Side-chain edits in a nanobody against a bacterial macro domain

The target is a bacterial macro domain-containing protein, and the sequence used may be just one domain of it. The site is a largely helical surface where hydrophobic side chains lie among polar and charged ones. The binder is a 112-residue nanobody, and both chains are numbered sequentially. All structures and binding effects described here are computed, not measured.

Target: MRKLNIVSGNILDYLSGIDAIVNSANKYMTSGSGVSGAIYKAANKEKLEAYCKENYRILMKTNEVRITPGFDLGIDIIHIYTPKFLKEKEPIQMLLDAYSILLKVASEKGYKNIVTVSLGTGVHGYKHEDVAKPVLGLIKDYLKYSDASFSITLVLSTEDIRDLYINYLN

Starting binder: EVQLVESGGGLVQAGGSLRLSCVASGIDIDDHPIAWYRQPPGNERDWVATIMAANTLYADSVKGRFTVSRDNAKNTLYLQMNSLEPEDTATYYCWDVPNLIWGQGTLVTVSS

The predicted pose of the binder on its target:
């Protein structure tokens, strides 16, 4: 029903009715820290790492997307290797392109309900204050033309960050 | 079948001005995220600016000299380039951000 949902907490608590979960991958597609580590653990770290090693032998390039099964999660995982803020000449535009690529792949795969974290805002160095407005603008524009049944849930780590993003909705 | 067609490029002396146009078809540009990029001869494409519904972002190298605007009635994006420098010499492209589509480009040459 609602095409964009902005919530706070643990992404693993928002999987009801979800077709795919987005993972902020490292370039090796291995279990990382934080949310990515929690996703690997919930999916079954050993099975997921073995699948990636067998099926994806080349390092991920920036903004590359790869799909895997979710194993114990029961839904697909959309892995994306996002830009690092300090490594890019145009870090905000590169992040916007990351979201465009993510959404395009989700559409091509026929996913109707996806759940994601804020891309790039963890160890990759993007600040929520700098990215919330342009990222929400991109997502809102995408949703104007998307299938009426398409939805995306954006899960922020705290209520304060969620409220920052909600303030830019309008 | 989104298409972007750039025009308005040409030869201009340093310090001069040009206005580039990017005519869109297959999509309504109202509030639609579109970027300008440029590719200097023999170099990679560099980001110039992105216009969105609520804001416009500019590369540091063009802030204060370049302005992006739109004319929704003509479905056209503009890049107004003032105080041009020889380093602004490049082929200028529109980039449809959500659809990931390039225009064909228009050449700008800034002579010293």
């Amino acid at each position: 029903m609602r095409k964009l949902n902005i919530v706070s907490g643990n992404i693993l608590d928002y999987l009801s009715g979800i077709d795919a979960i987005v993972n902020s991958a490292n370039k090796y597609m291995t279990s990382g820290s934080g949310v990515s580590g929690a996703i690997y653990k919930a999916a079954n770290k050993e099975k997921l790492e073995a699948y990636c090693k067998e099926n994806y032998r080349i390092l991920m390039k920036t903004n590359e997307v790869r799909i895997t099964p979710g194993f114990d999660l029961g839904i697909d995982i959309i892995h994306i290797y996002t830009p690092k803020f300090l490594k890019e000449k145009e870090p905000i535009q590169m992040l916007l392109d990351a979201y465009s690529i993510l959404l395009k792949v989700a559409s091509e795969k026929g996913y109707k309900n996806i759940v994601t974290v804020s891309l790039g805002t963890g160890v990759h160095g993007y600040k929520h204050e700098d990215v919330a407005k342009p990222v929400l603008g991109l997502i809102k524009d995408y949703l104007k033309y998307s299938d009426a049944s398409f939805s995306i849930t954006l899960v922020l780590s705290t209520e304060d960050i969620r409220d920052l993003y909600i303030n830019y909705l309008n | 079948e989104v298409q972007l067609v750039e025009s308005g490029g040409g030869l201009v002396q340093a310090g001069g001005s040009l206005r580039l146009s990017c005519v869109a078809s297959g999509i309504d540009i109202d509030d639609h995220p579109i970027a300008w990029y440029r590719q200097p001869p023999g170099n990679e494409r560099d980001w110039v600016a992105t216009i969105m519904a609520a804001n416009t972002l500019y590369a540091d190298s063009v802030k204060g000299r370049f302005t992006v605007s739109r004319d929704n009635a003509k479905n056209t994006l503009y890049l107004q380039m003032n105080s041009l420098e020889p380093e602004d010499t490049a082929t200028y492209y529109c980039w449809d951000v959500p659809n990931l589509i390039w225009g064909q480009g228009t050449l700008v040459t800034v002579s010293s």

Each mutant is made from, and compared with, the baseline, the best design up to that point.

(1) Introducing P33A is predicted to lower binding. Binder P33, in CDR1, rests against target L138 and D141, and the mutant has no reliable docked position. Alanine probably gives up both surface contact and the ring's restraint on the loop. The baseline stands.

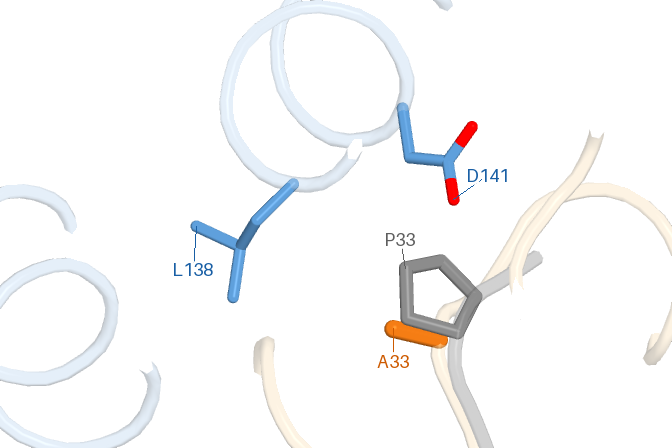
P33A beside target L138 and D141, with the old side chain gray, the new one orange and target residues blue. Only one of the repeated predictions is pictured each time, with dashes for its possible hydrogen bonds; the text counts only contacts that most of the models share.

(2) With V97I, predicted binding goes down, and the edit is dropped. Binder V97, in CDR3, touches target L138 and hydrogen-bonds through its backbone to target S100. The mutant cannot be placed with confidence, so crowding by the extra carbon is only a possibility.

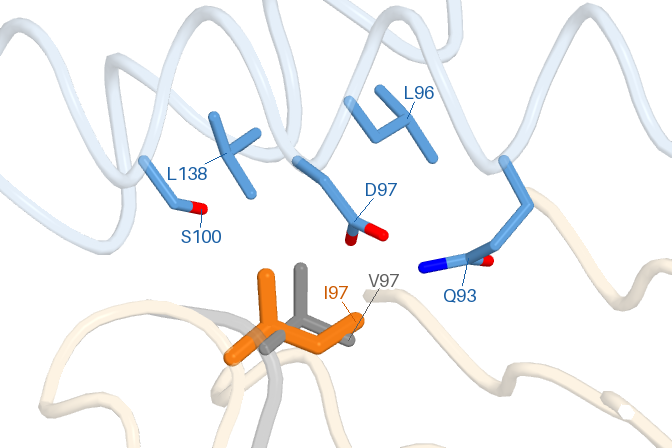
V97I with target Q93, L96, D97, S100 and L138.

(3) The mutant with D28N, L57I and L100N is discarded, as it is predicted to bind far worse. In the baseline, the D28 backbone bonds to target Y145, L57 grazes target I92, and L100 lies against target S100, I101 and K104. Losing the leucine's nonpolar contact is a plausible cost, but the docking is uncertain and no edit is isolated.

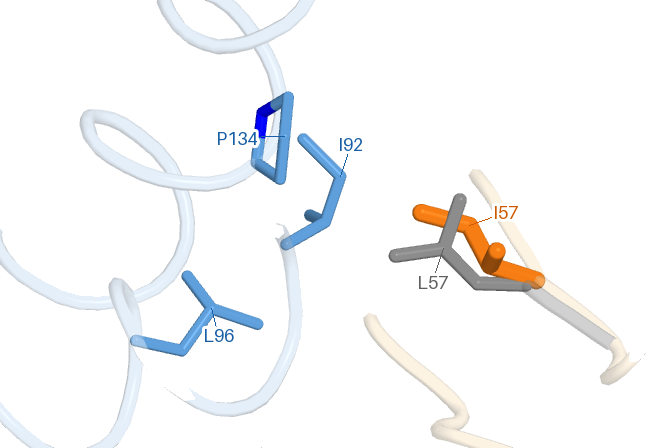
L57I near target I92, L96 and P134, with the mutant laid onto the earlier pose.

(4) The binder receives P33V, and the computed outcome is a steep decline. No dependable pose emerges. Valine is nonpolar and close to proline in size, which suggests that ring shape or backbone restraint matters beside target L138 and D141. Proline stays.

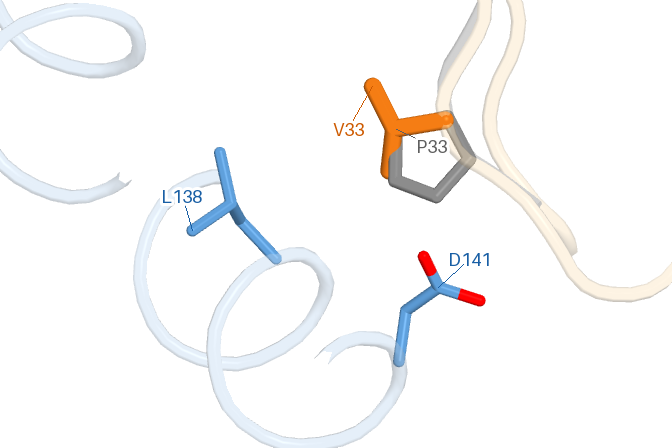
P33V beside target L138 and D141.

(5) In this model, W95N appears to leave the binder worse at binding. The CDR3 tryptophan donates a hydrogen bond to target D97. Asparagine is also a donor but is much smaller and may not fill the space, though the mutant's placement is too uncertain to tell. Tryptophan is retained.

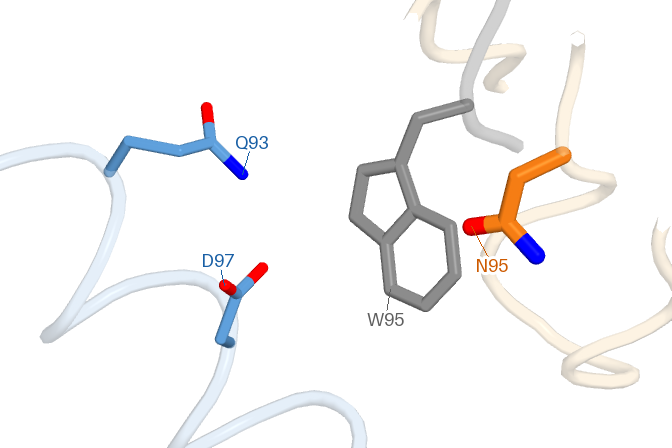
W95N with target Q93 and D97.

(6) Introducing D28Q, D31G and N55L is predicted to raise binding greatly, and this mutant becomes the baseline. In CDR2, N55 only brushes target K133, whereas L55 packs against target P134. In CDR1, Q28 makes slight contact with target Y145 in place of a backbone bond, and G31 still grazes target D141 but no longer K144. The new nonpolar contact and the removal of negative charge near D141 may both help, but their shares cannot be separated.

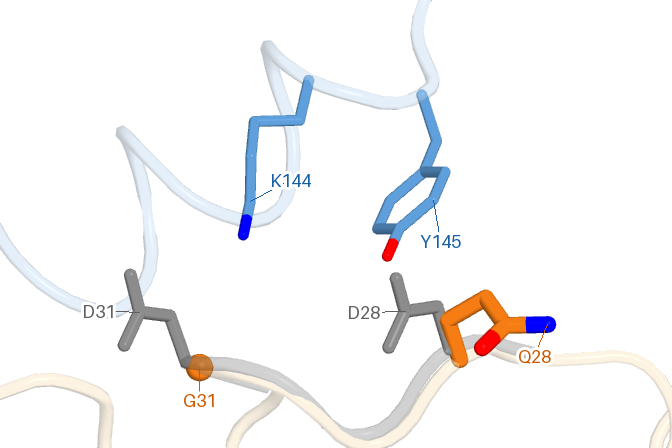
D31G and D28Q with target K144 and Y145.

(7) With L100I, predicted binding falls sharply, so leucine stays. It fits against target S100, I101 and K104, while the isoleucine mutant finds no convincing pose. The two side chains are isomers, so the position seems to need a particular shape as well as hydrophobicity.

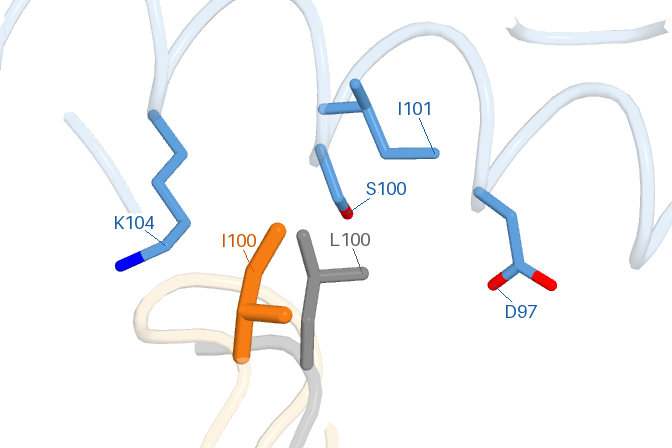
L100I with target D97, S100, I101 and K104.

(8) The mutant with Q28G, A54P and P98V is rejected, being modelled as a much poorer binder. Q28 and A54 only skim target Y145 and K133, respectively, while P98 lies on target L138. The edits change backbone freedom in all three CDRs, but without a trustworthy pose none can be singled out.

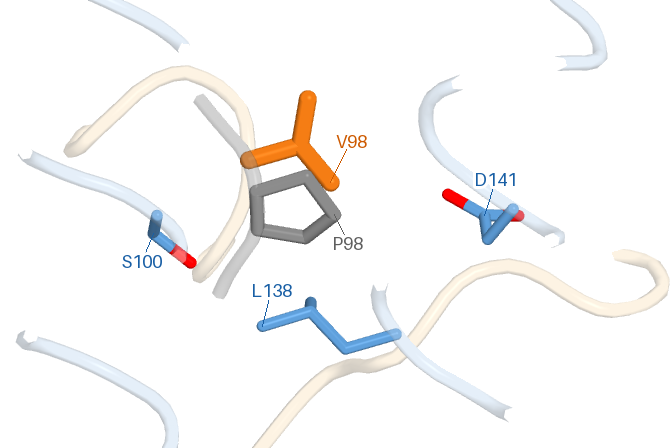
P98V near target S100, L138 and D141, with the mutant laid onto the earlier pose.

(9) The edit is P33Y, and the predicted result is a large decline. Docking is again unreliable. Smaller, similar-sized and larger replacements all fare worse, consistent with proline shaping CDR1 against target L138 and D141. The baseline is unchanged.

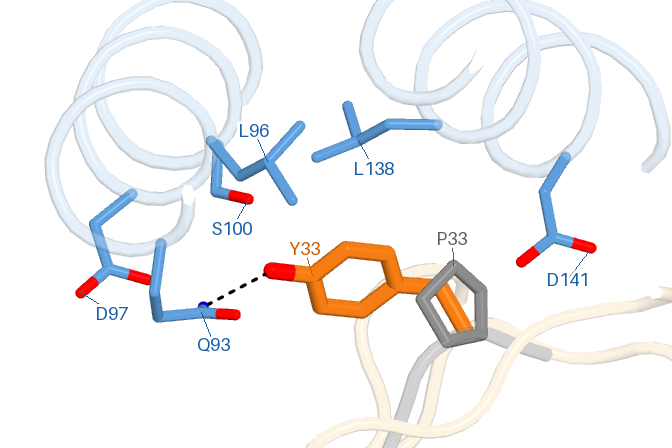
P33Y amid target Q93, L96, D97, S100, L138 and D141.

(10) In this model, L55Y leaves binding about the same. Tyrosine keeps the contact with target P134 and adds K133, while binder M52 loses its contact with target L138. These changes may offset each other, and leucine is kept.

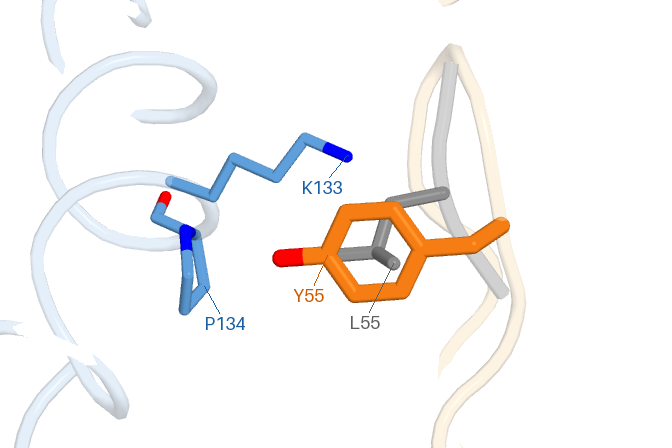
L55Y with target K133 and P134.

(11) Introducing G31E is expected to lower binding, and it is not carried forward. The glutamate only grazes target D141 and Y145. Binder H32 loses its bond and packing with D141, and binder L100 leaves target S100, although the A53 backbone gains a bond to D141 and L55 reaches target K133. Restoring an acid near D141 may be unfavorable.

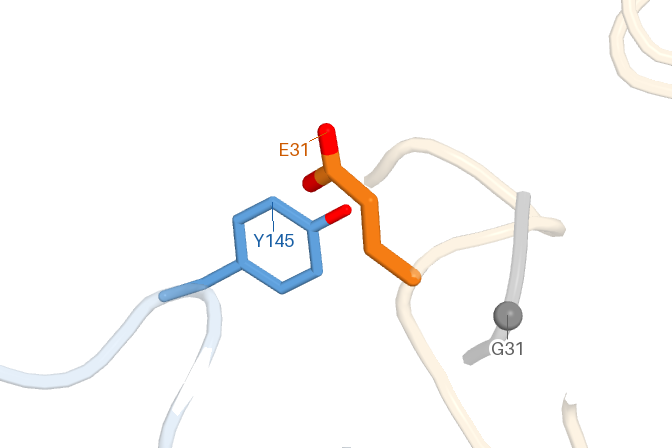
G31E near target Y145, with the old binder laid onto the new pose.

(12) With P98I, predicted binding goes up, giving a new baseline. This CDR3 position trades contact with target L138 for target Y142, whose ring suits a larger aliphatic side chain. Binder W95 loses its bond to target D97. As in mutant 11, A53 replaces H32 at target D141 and L55 reaches K133, so the Y142 contact is the likelier source of the gain.

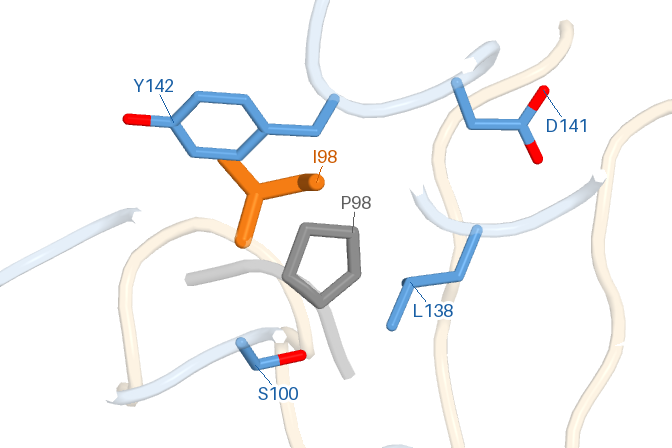
P98I with target S100, L138, D141 and Y142.

(13) The V97N mutant is kept as the baseline, since it is predicted to bind better. Binder N97 preserves the backbone bond to target S100 and adds side-chain hydrogen bonds to target D97 and S100. An amide can satisfy these polar neighbors, which neither valine nor isoleucine can do with its side chain.

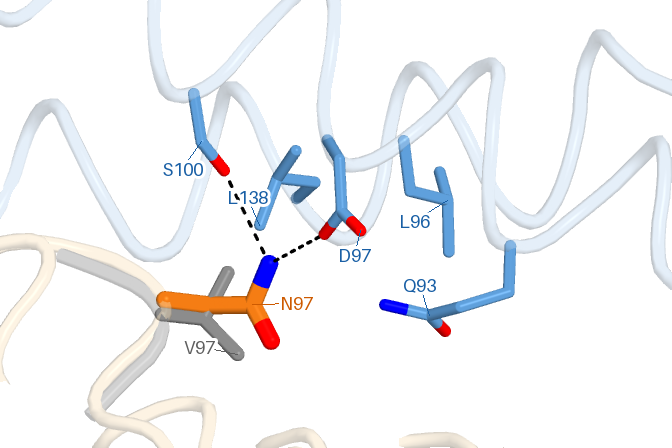
V97N with target Q93, L96, D97, S100 and L138.

(14) The edits are P33S, M52L and A53S, and computed binding declines. The binder shifts: S33 bonds through its backbone to target Q93, S53 bonds to target D97, and residue 52 moves from target P134, G137 and L138 to L96, D97 and S100. Binder N97 loses its side-chain bonds and L55 leaves P134. The new contacts apparently fail to compensate, and the baseline stands.

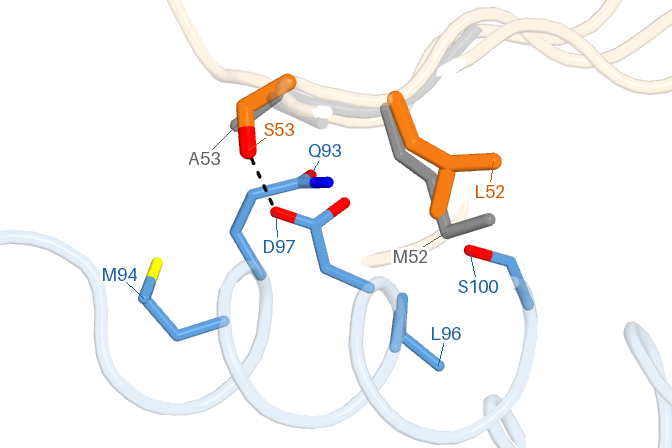
M52L and A53S with target Q93, M94, L96, D97 and S100, the old binder laid onto the new pose.

(15) In this model, T50I appears to weaken binding, so threonine remains. Its hydroxyl, in CDR2, bonds to target Q93, whereas isoleucine packs against target L96. Binder I98 gains contact with target S146, and H32 loses target Y145. The hydrogen bond seems worth more than the added packing.

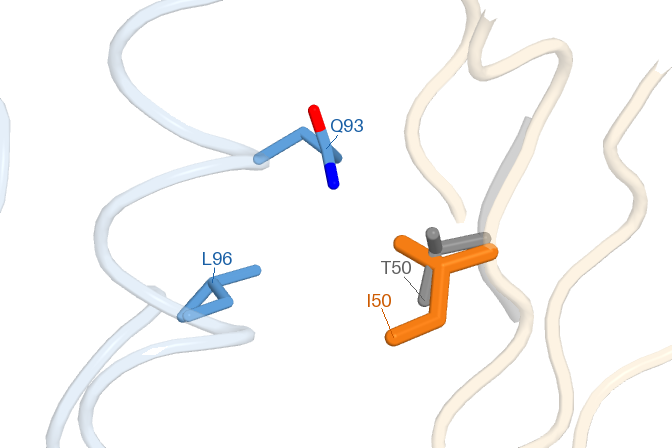
T50I with target Q93 and L96.

(16) Introducing P33S, A53S and A54G is predicted to lower binding, and all are dropped. Both serines bond to target D141, binder I98 also touches it, and G54 brushes target K133. However, the proline's packing is gone, M52 leaves target L138, and binder N97 loses its side-chain bonds. No edit is isolated, but the result agrees with the other replacements of P33.

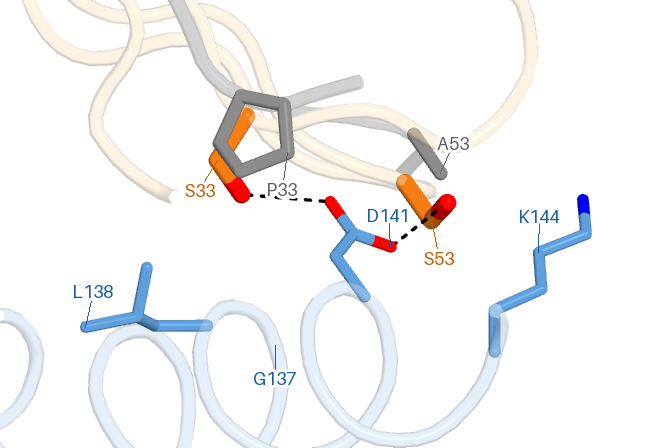
P33S and A53S with target G137, L138, D141 and K144.

(17) With M52L, predicted binding stays about level, and methionine is retained. Leucine keeps the contacts with target G137 and L138 but not P134. Either nonpolar side chain appears adequate, so M52L alone is unlikely to explain mutant 14.

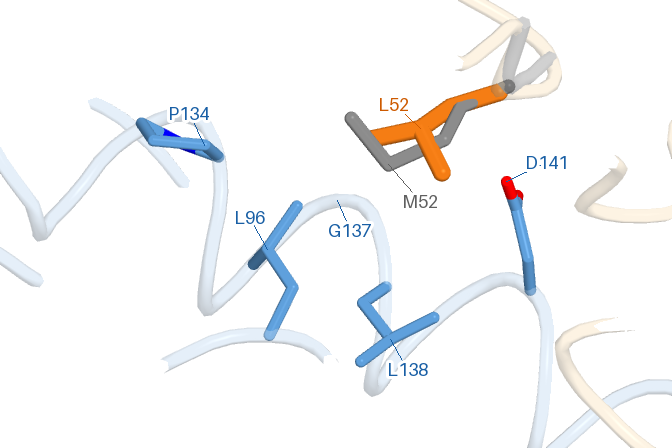
M52L with target L96, P134, G137, L138 and D141.

The best design is mutant 13, which carries D28Q, D31G, N55L, V97N and P98I. It has a confidently modelled interface and is predicted to bind far better than the starting binder.

Final binder: EVQLVESGGGLVQAGGSLRLSCVASGIQIDGHPIAWYRQPPGNERDWVATIMAALTLYADSVKGRFTVSRDNAKNTLYLQMNSLEPEDTATYYCWDNINLIWGQGTLVTVSS

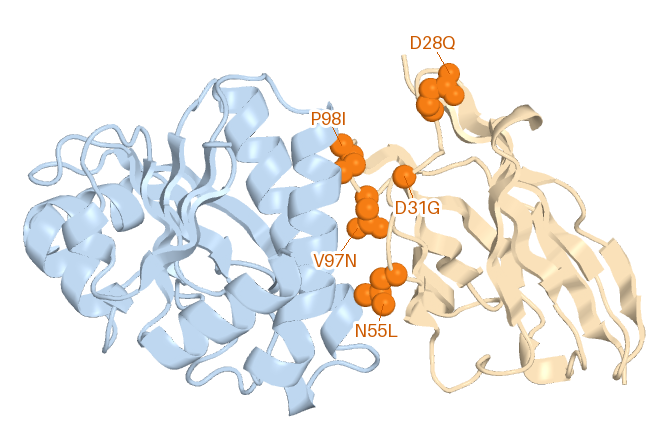
The final complex, with the target pale blue, the binder pale orange and side chains that differ from the start as orange spheres.

The predictions favor a binder that covers the target's nonpolar patches while pairing with its polar groups. For packing, they favor proline at binder position 33 against L138 and D141, methionine or leucine at 52 against G137 and L138, leucine or tyrosine at 55 against P134, isoleucine at 98 against Y142 and Y145, and leucine at 100 against S100, I101 and K104. For hydrogen bonds, they favor binder N97 facing target D97 and S100, and binder T50 facing target Q93. The final model also pairs binder D46, Y37 and W47 with target K89, D97 and Q93, respectively, though these framework positions are untested.

The predictions disfavor replacing binder P33, placing glutamate at 31 or asparagine at 95, and using isoleucine at 50, 97 or 100. Added serine bonds bring no predicted benefit in mutants that also give up the contacts of P33 and N97.